Antibody Fv variants against a bacterial DUF4926 domain-containing protein

Target, the DUF4926 domain-containing protein: MAELAFKELEAVALRQDLPEFGLVAGDVGTVVFVHLDGQGYEVEFTDADGRTLAVQTLLPDQLAAVRGRQILHVRPLTTATS

Starting Fv, numbered sequentially along each chain: VH: QVQLQESGPGLVKPSETLSLTCTVSGFSVSYYQLHWVRQAPGKGLEWLGVILPGGRTGYNTPFTSRLTISVDTSKNQFSLKLSSVTAADTAVYYCAREQPMALDHWGQGTLVTVSS VL: EIVLTQSPDFQSVTPKEKVTITCRASQSVSKFFHWYQQKPDQSPKLLIKHISTSLSGIPSRFSGSGSGTDFTLTINSLEAEDAATYYCQQMDLLSSTFGQGTKLEIK

The predicted pose of the binder on its target:
Amino acid sequence: MAELAFKELEAVALRQDLPEFGLVAGDVGTVVFVHLDGQGYEVEFTDADGRTLAVQTLLPDQLAAVRGRQILHVRPLTTATS
Amino acid sequence: QVQLQESGPGLVKPSETLSLTCTVSGFSVSYYQLHWVRQAPGKGLEWLGVILPGGRTGYNTPFTSRLTISVDTSKNQFSLKLSSVTAADTAVYYCAREQPMALDHWGQGTLVTVSS
Amino acid sequence: EIVLTQSPDFQSVTPKEKVTITCRASQSVSKFFHWYQQKPDQSPKLLIKHISTSLSGIPSRFSGSGSGTDFTLTINSLEAEDAATYYCQQMDLLSSTFGQGTKLEIK
């Protein structure tokens, strides 16, 4: 059994933009489900008030760990550009 | 709006390859899990397979030797090829988008008849 | 390899009555279990996702419940437009199966 890259309820960061949802690389979400022993994940992204922006099925190589020597900061959400 | 539309020949000869294309709008094929489902006349839905971002596929077991699903990102399309068809492959073929972990948008379906 | 078995296969029903359709899985399935409605000559339409979450625009008379191997779609007060075939589906990252379908007709 392979070791999981991420665990349920772990914070993870996007490695690439998800433009349809207004999400960018570096945006942090929470793992809410682990598929097939870590072959994929359901990741929930929320705003600061806890409102769900998106839940996405993401593969391990689309995600980065949020661990160790990192500083988290706020990205304001904006209206979609024309 | 999110839309999917199947296209391809309506008639295919036995032993040949059935080839269909799903053209999508309102989203990019690069970011979604994309499915093919079929329905023989008067029968139920049969899941064929999925393609994930990055190109990994999962196929329904009876089709693993005959089925290929692929993506063309430049045309915003994904495709089905089913080799060595018989009359049993006569069906309406649907493409569908998954998000999240449910098939939320479907094409209108296209009938493919396998006949001499 | 998960087989979904729906019950009943067919039911003729009177408007305003409560209808219950069941789906039994051959082994335990995750929360990624869904119900679809298909009217004649139309594509399937997602009604209920993730066991019990209704899609936008779906009438409140439709509800889903269940866990593990036993799942239920309920139509609380049937309307004439609910005549259709209903399918359950379970889904994993790389695999999926549908139930055989339950056809509802109006008396």

All structures and effects on binding described here are computed rather than measured, and reflect how a predictive model judges the interface.

The first step changes L to Y at light-chain position 93, where the leucine rests against target H35, L36 and Q39. The variant is expected to be a much weaker binder than the start. It cannot be placed reliably on the target, perhaps because the ring is too large for the leucine's niche.

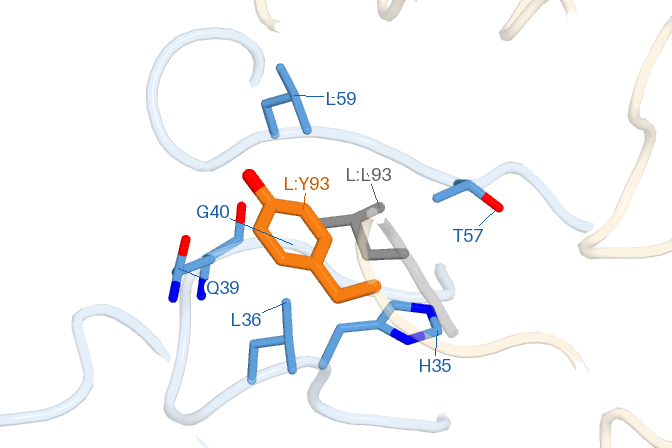
Light-chain L to Y at position 93, overlaid on the earlier pose, with the old side chain gray, the new one orange and target residues, including H35, L36 and Q39, blue. Only one of the repeated predictions is pictured each time, with dashes for its possible hydrogen bonds; the text follows the consensus of the predictions, so the two can differ.

Step two pairs two heavy-chain substitutions, Y to N at position 31 and Q to S at position 99. Y31 lies against target P19, and Q99 hydrogen-bonds to the backbone of target V55. The calculation strongly disfavors the pair and leaves its binding mode uncertain. Serine may be too short to reach that backbone, but the two effects cannot be separated.

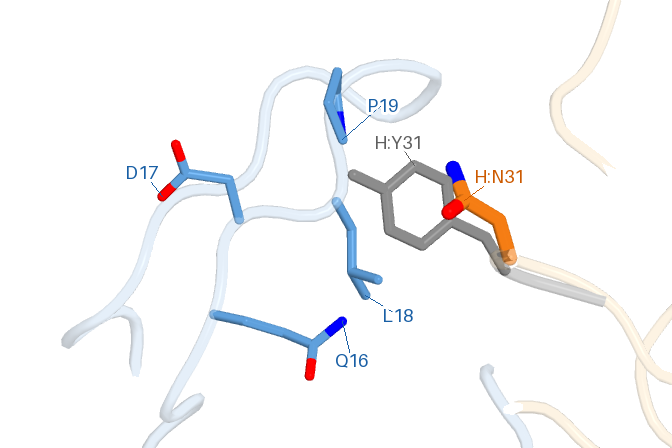
Heavy-chain Y to N at position 31, overlaid on the earlier pose near target L18 and P19.

Step three changes M to Y at heavy-chain position 101, which contacts target H35. This is predicted to diminish binding sharply. No dependable complex emerges; a rigid ring plausibly cannot fit where flexible methionine does.

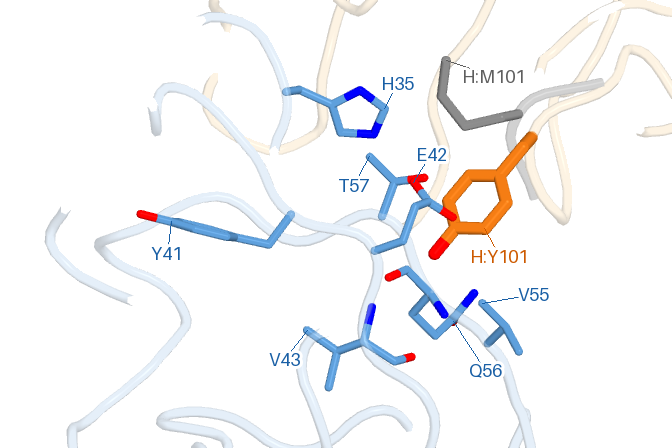
Heavy-chain M to Y at position 101, overlaid on the earlier pose near target H35, E42 and V55.

Light-chain D92 sits against target L36, and step four substitutes D to Y there. The result is far inferior by the score, with no trustworthy placement. A hydrophobic neighbor on the target apparently does not guarantee room for an aromatic ring.

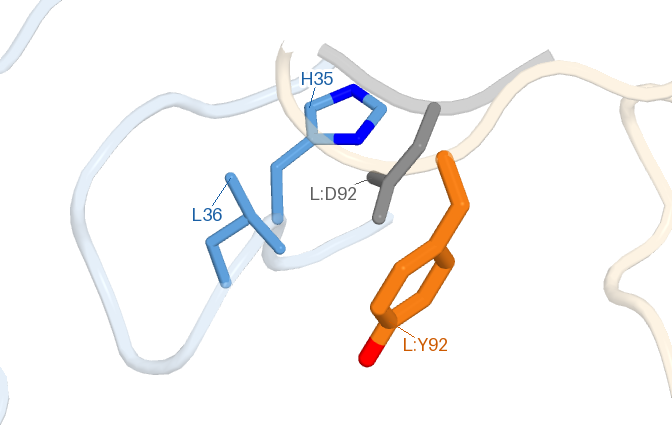
Light-chain D to Y at position 92, overlaid on the earlier pose beside target H35 and L36.

Step five changes R to P at heavy-chain position 97, where arginine only grazes target E20. A much weaker binder is expected, and its contacts cannot be assigned. Proline may distort the base of CDR-H3, and the change also removes a positive charge near an acidic residue.

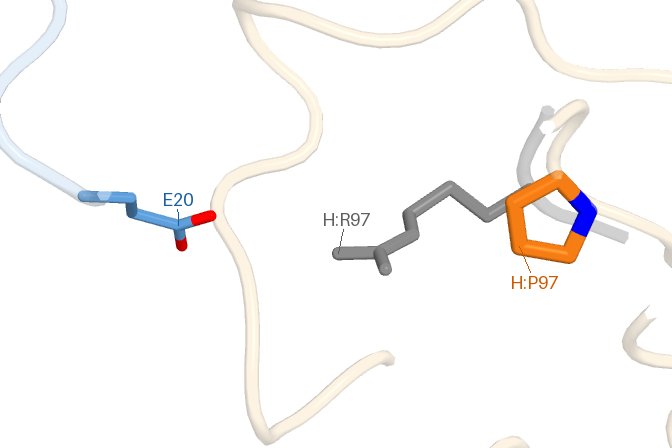
Heavy-chain R to P at position 97, with target E20.

Step six combines F to T at heavy-chain position 27, which just brushes target E20, with L to F at light-chain position 93, which meets target H35, L36 and Q39. The combination is heavily disfavored by the calculation, and its orientation is unresolved. This agrees with a poor fit for rings at position 93, although losing the heavy-chain phenylalanine could also unsettle CDR-H1.

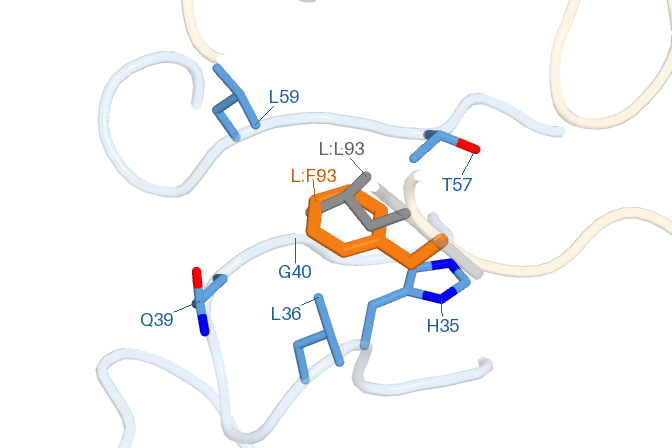
Light-chain L to F at position 93, near target H35, L36 and Q39.

In step seven the substitution is Q to Y at heavy-chain position 33. The glutamine lies against target T57 and hydrogen-bonds to its backbone. Predicted binding diminishes greatly, leaving no credible arrangement to inspect. Tyrosine probably cannot reproduce that bond in the same space.

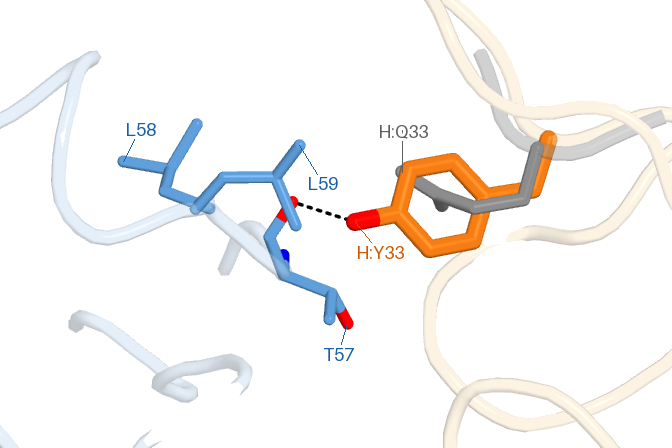
Heavy-chain Q to Y at position 33, with target T57, L58 and L59.

Step eight changes Y to S at heavy-chain position 31, the neighbor of target P19. The variant is about level by the score, so the start remains the best design so far. Serine makes only glancing contact with target E20, and heavy-chain Q33 loses its packing against target T57. The ring at position 31 appears dispensable, which hints that Q99 is the costlier loss in step two.

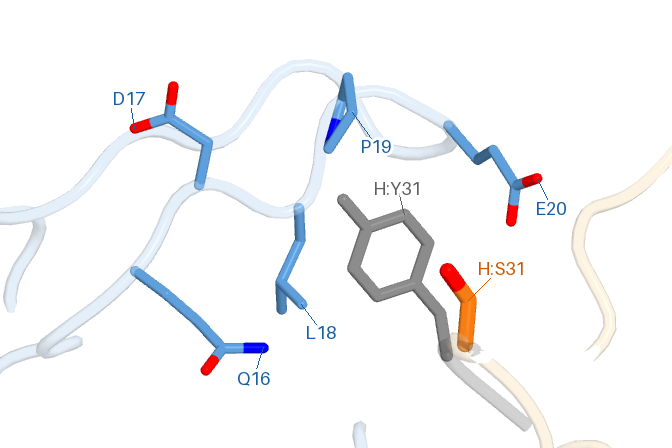
Heavy-chain Y to S at position 31, beside target Q16 through E20.

Step nine substitutes Q to P at heavy-chain position 33, again replacing the partner of the target T57 backbone. This is expected to be a far weaker binder, and the model settles on no reliable complex. Both replacements tried here remove the glutamine amide, suggesting that its hydrogen bond matters; proline may also strain the loop.

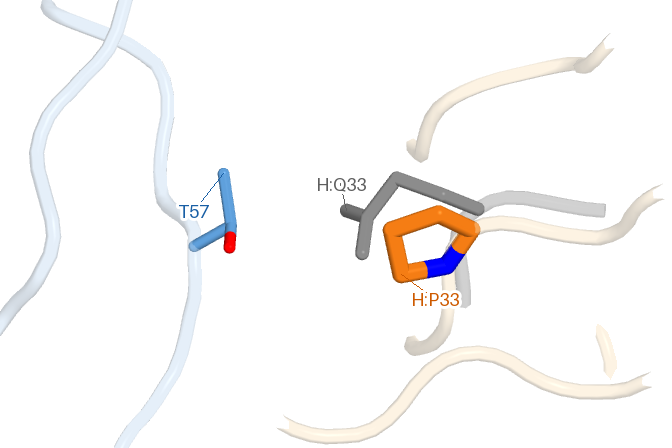
Heavy-chain Q to P at position 33, with target T57.

Light-chain S30 touches target F33, and step ten changes S to R at that position. The calculation disfavors it, though less severely than the earlier losses. The new contacts are uncertain, but a long, charged side chain may be awkward where a small one meets the ring.

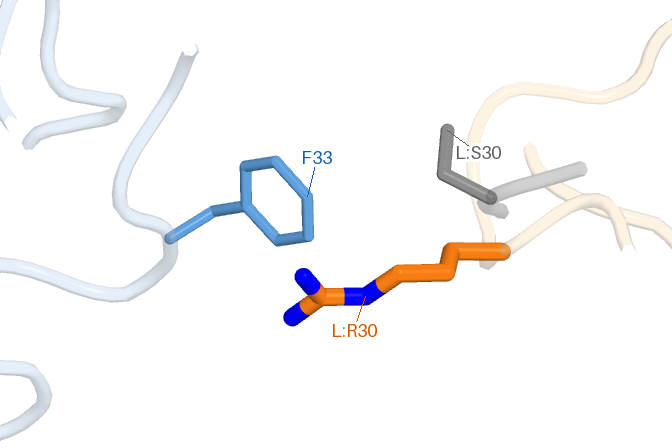
Light-chain S to R at position 30, with target F33.

Step eleven changes R to T at heavy-chain position 56, whose arginine hydrogen-bonds to target Q39. Predicted binding is essentially unchanged, and the substitution is not kept. Threonine has no consistent contact with the target, so that bond seems to contribute little, possibly because water can replace it.

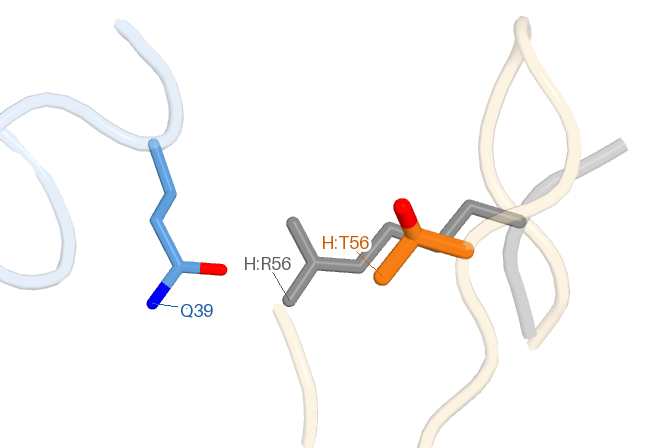
Heavy-chain R to T at position 56, with target Q39.

Step twelve joins L to S at heavy-chain position 52 with F to M at light-chain position 32. The leucine contacts target L59, while the phenylalanine spans target F33, H35 and E42. Together they are far inferior by the score, with no well-defined binding mode. Lost hydrophobic packing at either site could be responsible.

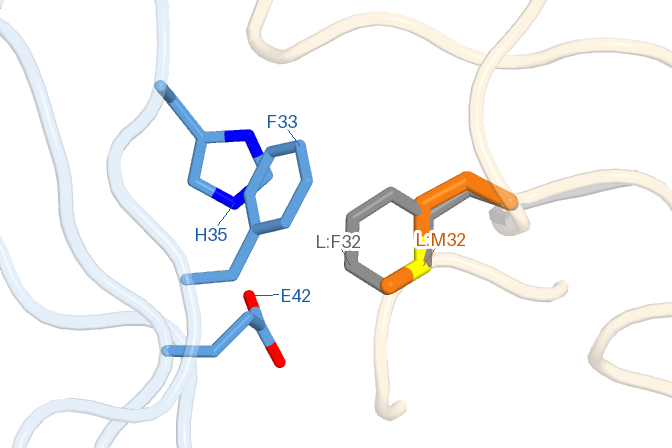
Light-chain F to M at position 32, overlaid on the earlier pose with target F33, H35 and E42.

Step thirteen changes E to Q at heavy-chain position 98, which only skims target T57. The substitution is predicted to boost binding greatly, and this variant becomes the best design so far. Glutamine touches T57 just as lightly, so direct contacts do not explain the gain. One possibility is that a neutral amide is easier to bury at the base of CDR-H3 than a similarly shaped carboxylate.

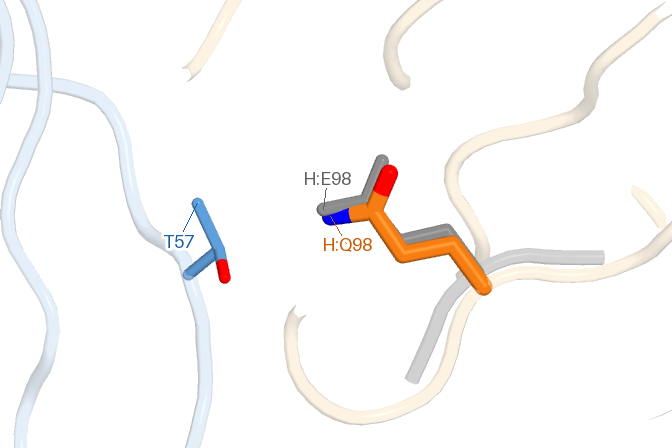
Heavy-chain E to Q at position 98, with target T57.

With heavy-chain Q98 carried forward, step fourteen makes F to M at light-chain position 32 alone, replacing the ring that meets target F33, H35 and E42. The variant is expected to be a much weaker binder and cannot be positioned with confidence. This substitution is enough for a large loss here, suggesting that the site needs a flat aromatic face as well as hydrophobicity. The effect of serine at heavy-chain position 52 remains unknown.

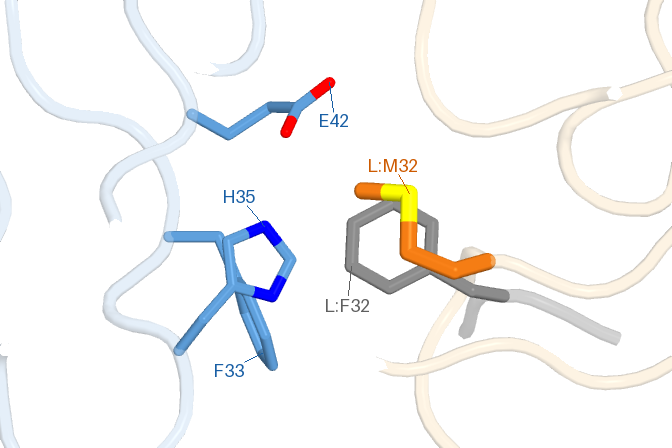
Light-chain F to M at position 32, with target F33, H35 and E42.

Step fifteen makes two heavy-chain substitutions, Y to F at position 31 and P to E at position 100. In the best design so far, Y31 lies along target L18, P19 and E20, and P100 contacts target V55. The calculation favors the pair, and both are carried forward. Each new residue keeps its predecessor's partners, while heavy-chain Q99 loses its contact with target F21 and its bond to the V55 backbone. The contacts offer no clear reason for the improvement, but that bond is evidently not essential in this setting.

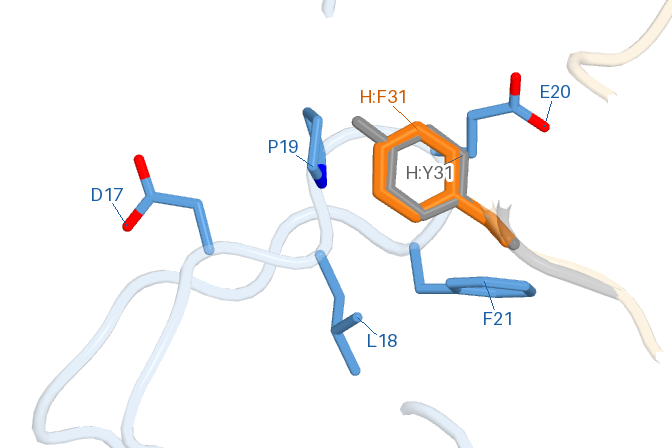
Heavy-chain Y to F at position 31, beside target D17 through F21.

Step sixteen makes two light-chain substitutions, K to L at position 31 and L to D at position 94. K31 now only grazes target V32 and F33, and L94 rests on target L36. By the score, the variant is far inferior to the best design so far. L31 finds no lasting contact, D94 scarcely reaches L36, and heavy-chain M101 loses its packing against target E42. Trading a leucine pairing for a charge is a likely cause, though neither substitution is tested alone.

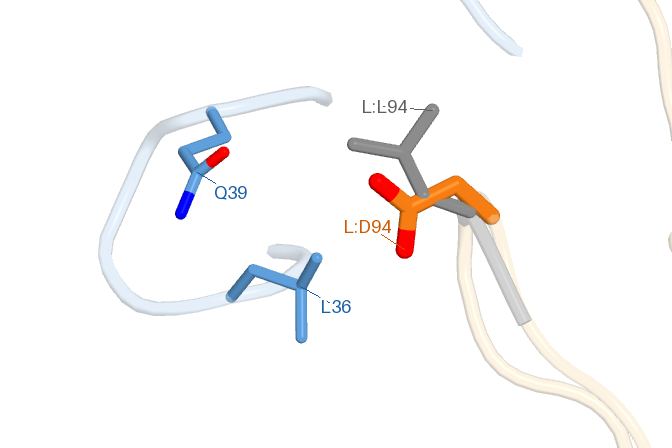
Light-chain L to D at position 94, with target L36 and Q39.

Step seventeen changes E to P at heavy-chain position 100, where glutamate contacts target V55, and leaves heavy-chain F31 in place. This is predicted to diminish binding, so E100 stays. Proline still meets V55, but other contacts shift. Heavy-chain F31 trades target E20 for Q16, and heavy-chain Q33 and P53 gain packing against target T57 and Q62, respectively. Light-chain S30 and D92 lose their contacts with target F33 and L36. Glutamate thus earns credit of its own, perhaps because a less constrained CDR-H3 lets the light chain seat better.

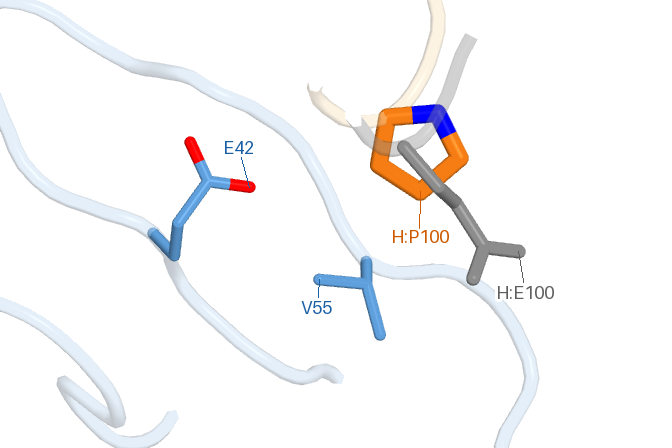
Heavy-chain E to P at position 100, with target E42 and V55.

The best design overall comes from step fifteen and carries three heavy-chain substitutions: Y to F at position 31, E to Q at position 98 and P to E at position 100. It is expected to be a much stronger binder than the start, with moderate confidence in the modelled interface.

Its sequence: VH: QVQLQESGPGLVKPSETLSLTCTVSGFSVSFYQLHWVRQAPGKGLEWLGVILPGGRTGYNTPFTSRLTISVDTSKNQFSLKLSSVTAADTAVYYCARQQEMALDHWGQGTLVTVSS VL: EIVLTQSPDFQSVTPKEKVTITCRASQSVSKFFHWYQQKPDQSPKLLIKHISTSLSGIPSRFSGSGSGTDFTLTINSLEAEDAATYYCQQMDLLSSTFGQGTKLEIK

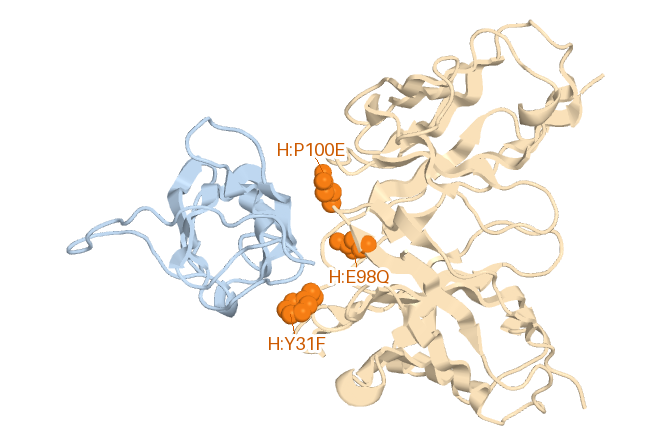
The whole final complex, with the target pale blue, the binder pale orange and side chains that differ from the start as orange spheres.

Against this target, the predictions favor a closely fitted light chain. They prefer aromatic F32 against target F33, H35 and E42, and leucine at position 93 against target H35, L36 and Q39. Small S30 suits target F33, while D92 and probably a hydrophobic residue at position 94 suit target L36.

On the heavy chain, they favor Q33 bonding to the target T57 backbone, flexible M101 against target H35 and E42, neutral glutamine at position 98, and glutamate over proline at position 100 beside target V55. Charge preferences therefore look local. Heavy-chain positions 31 and 56 appear more tolerant. Heavy-chain S28 and Y32 hydrogen-bond to target E20, and L52 contacts target L59, but none is tested alone.

The predictions argue against tyrosine at light-chain positions 92 and 93 or heavy-chain positions 33 and 101, proline at heavy-chain positions 33 and 97, arginine at light-chain position 30, and exchanging the light-chain F32 ring for methionine.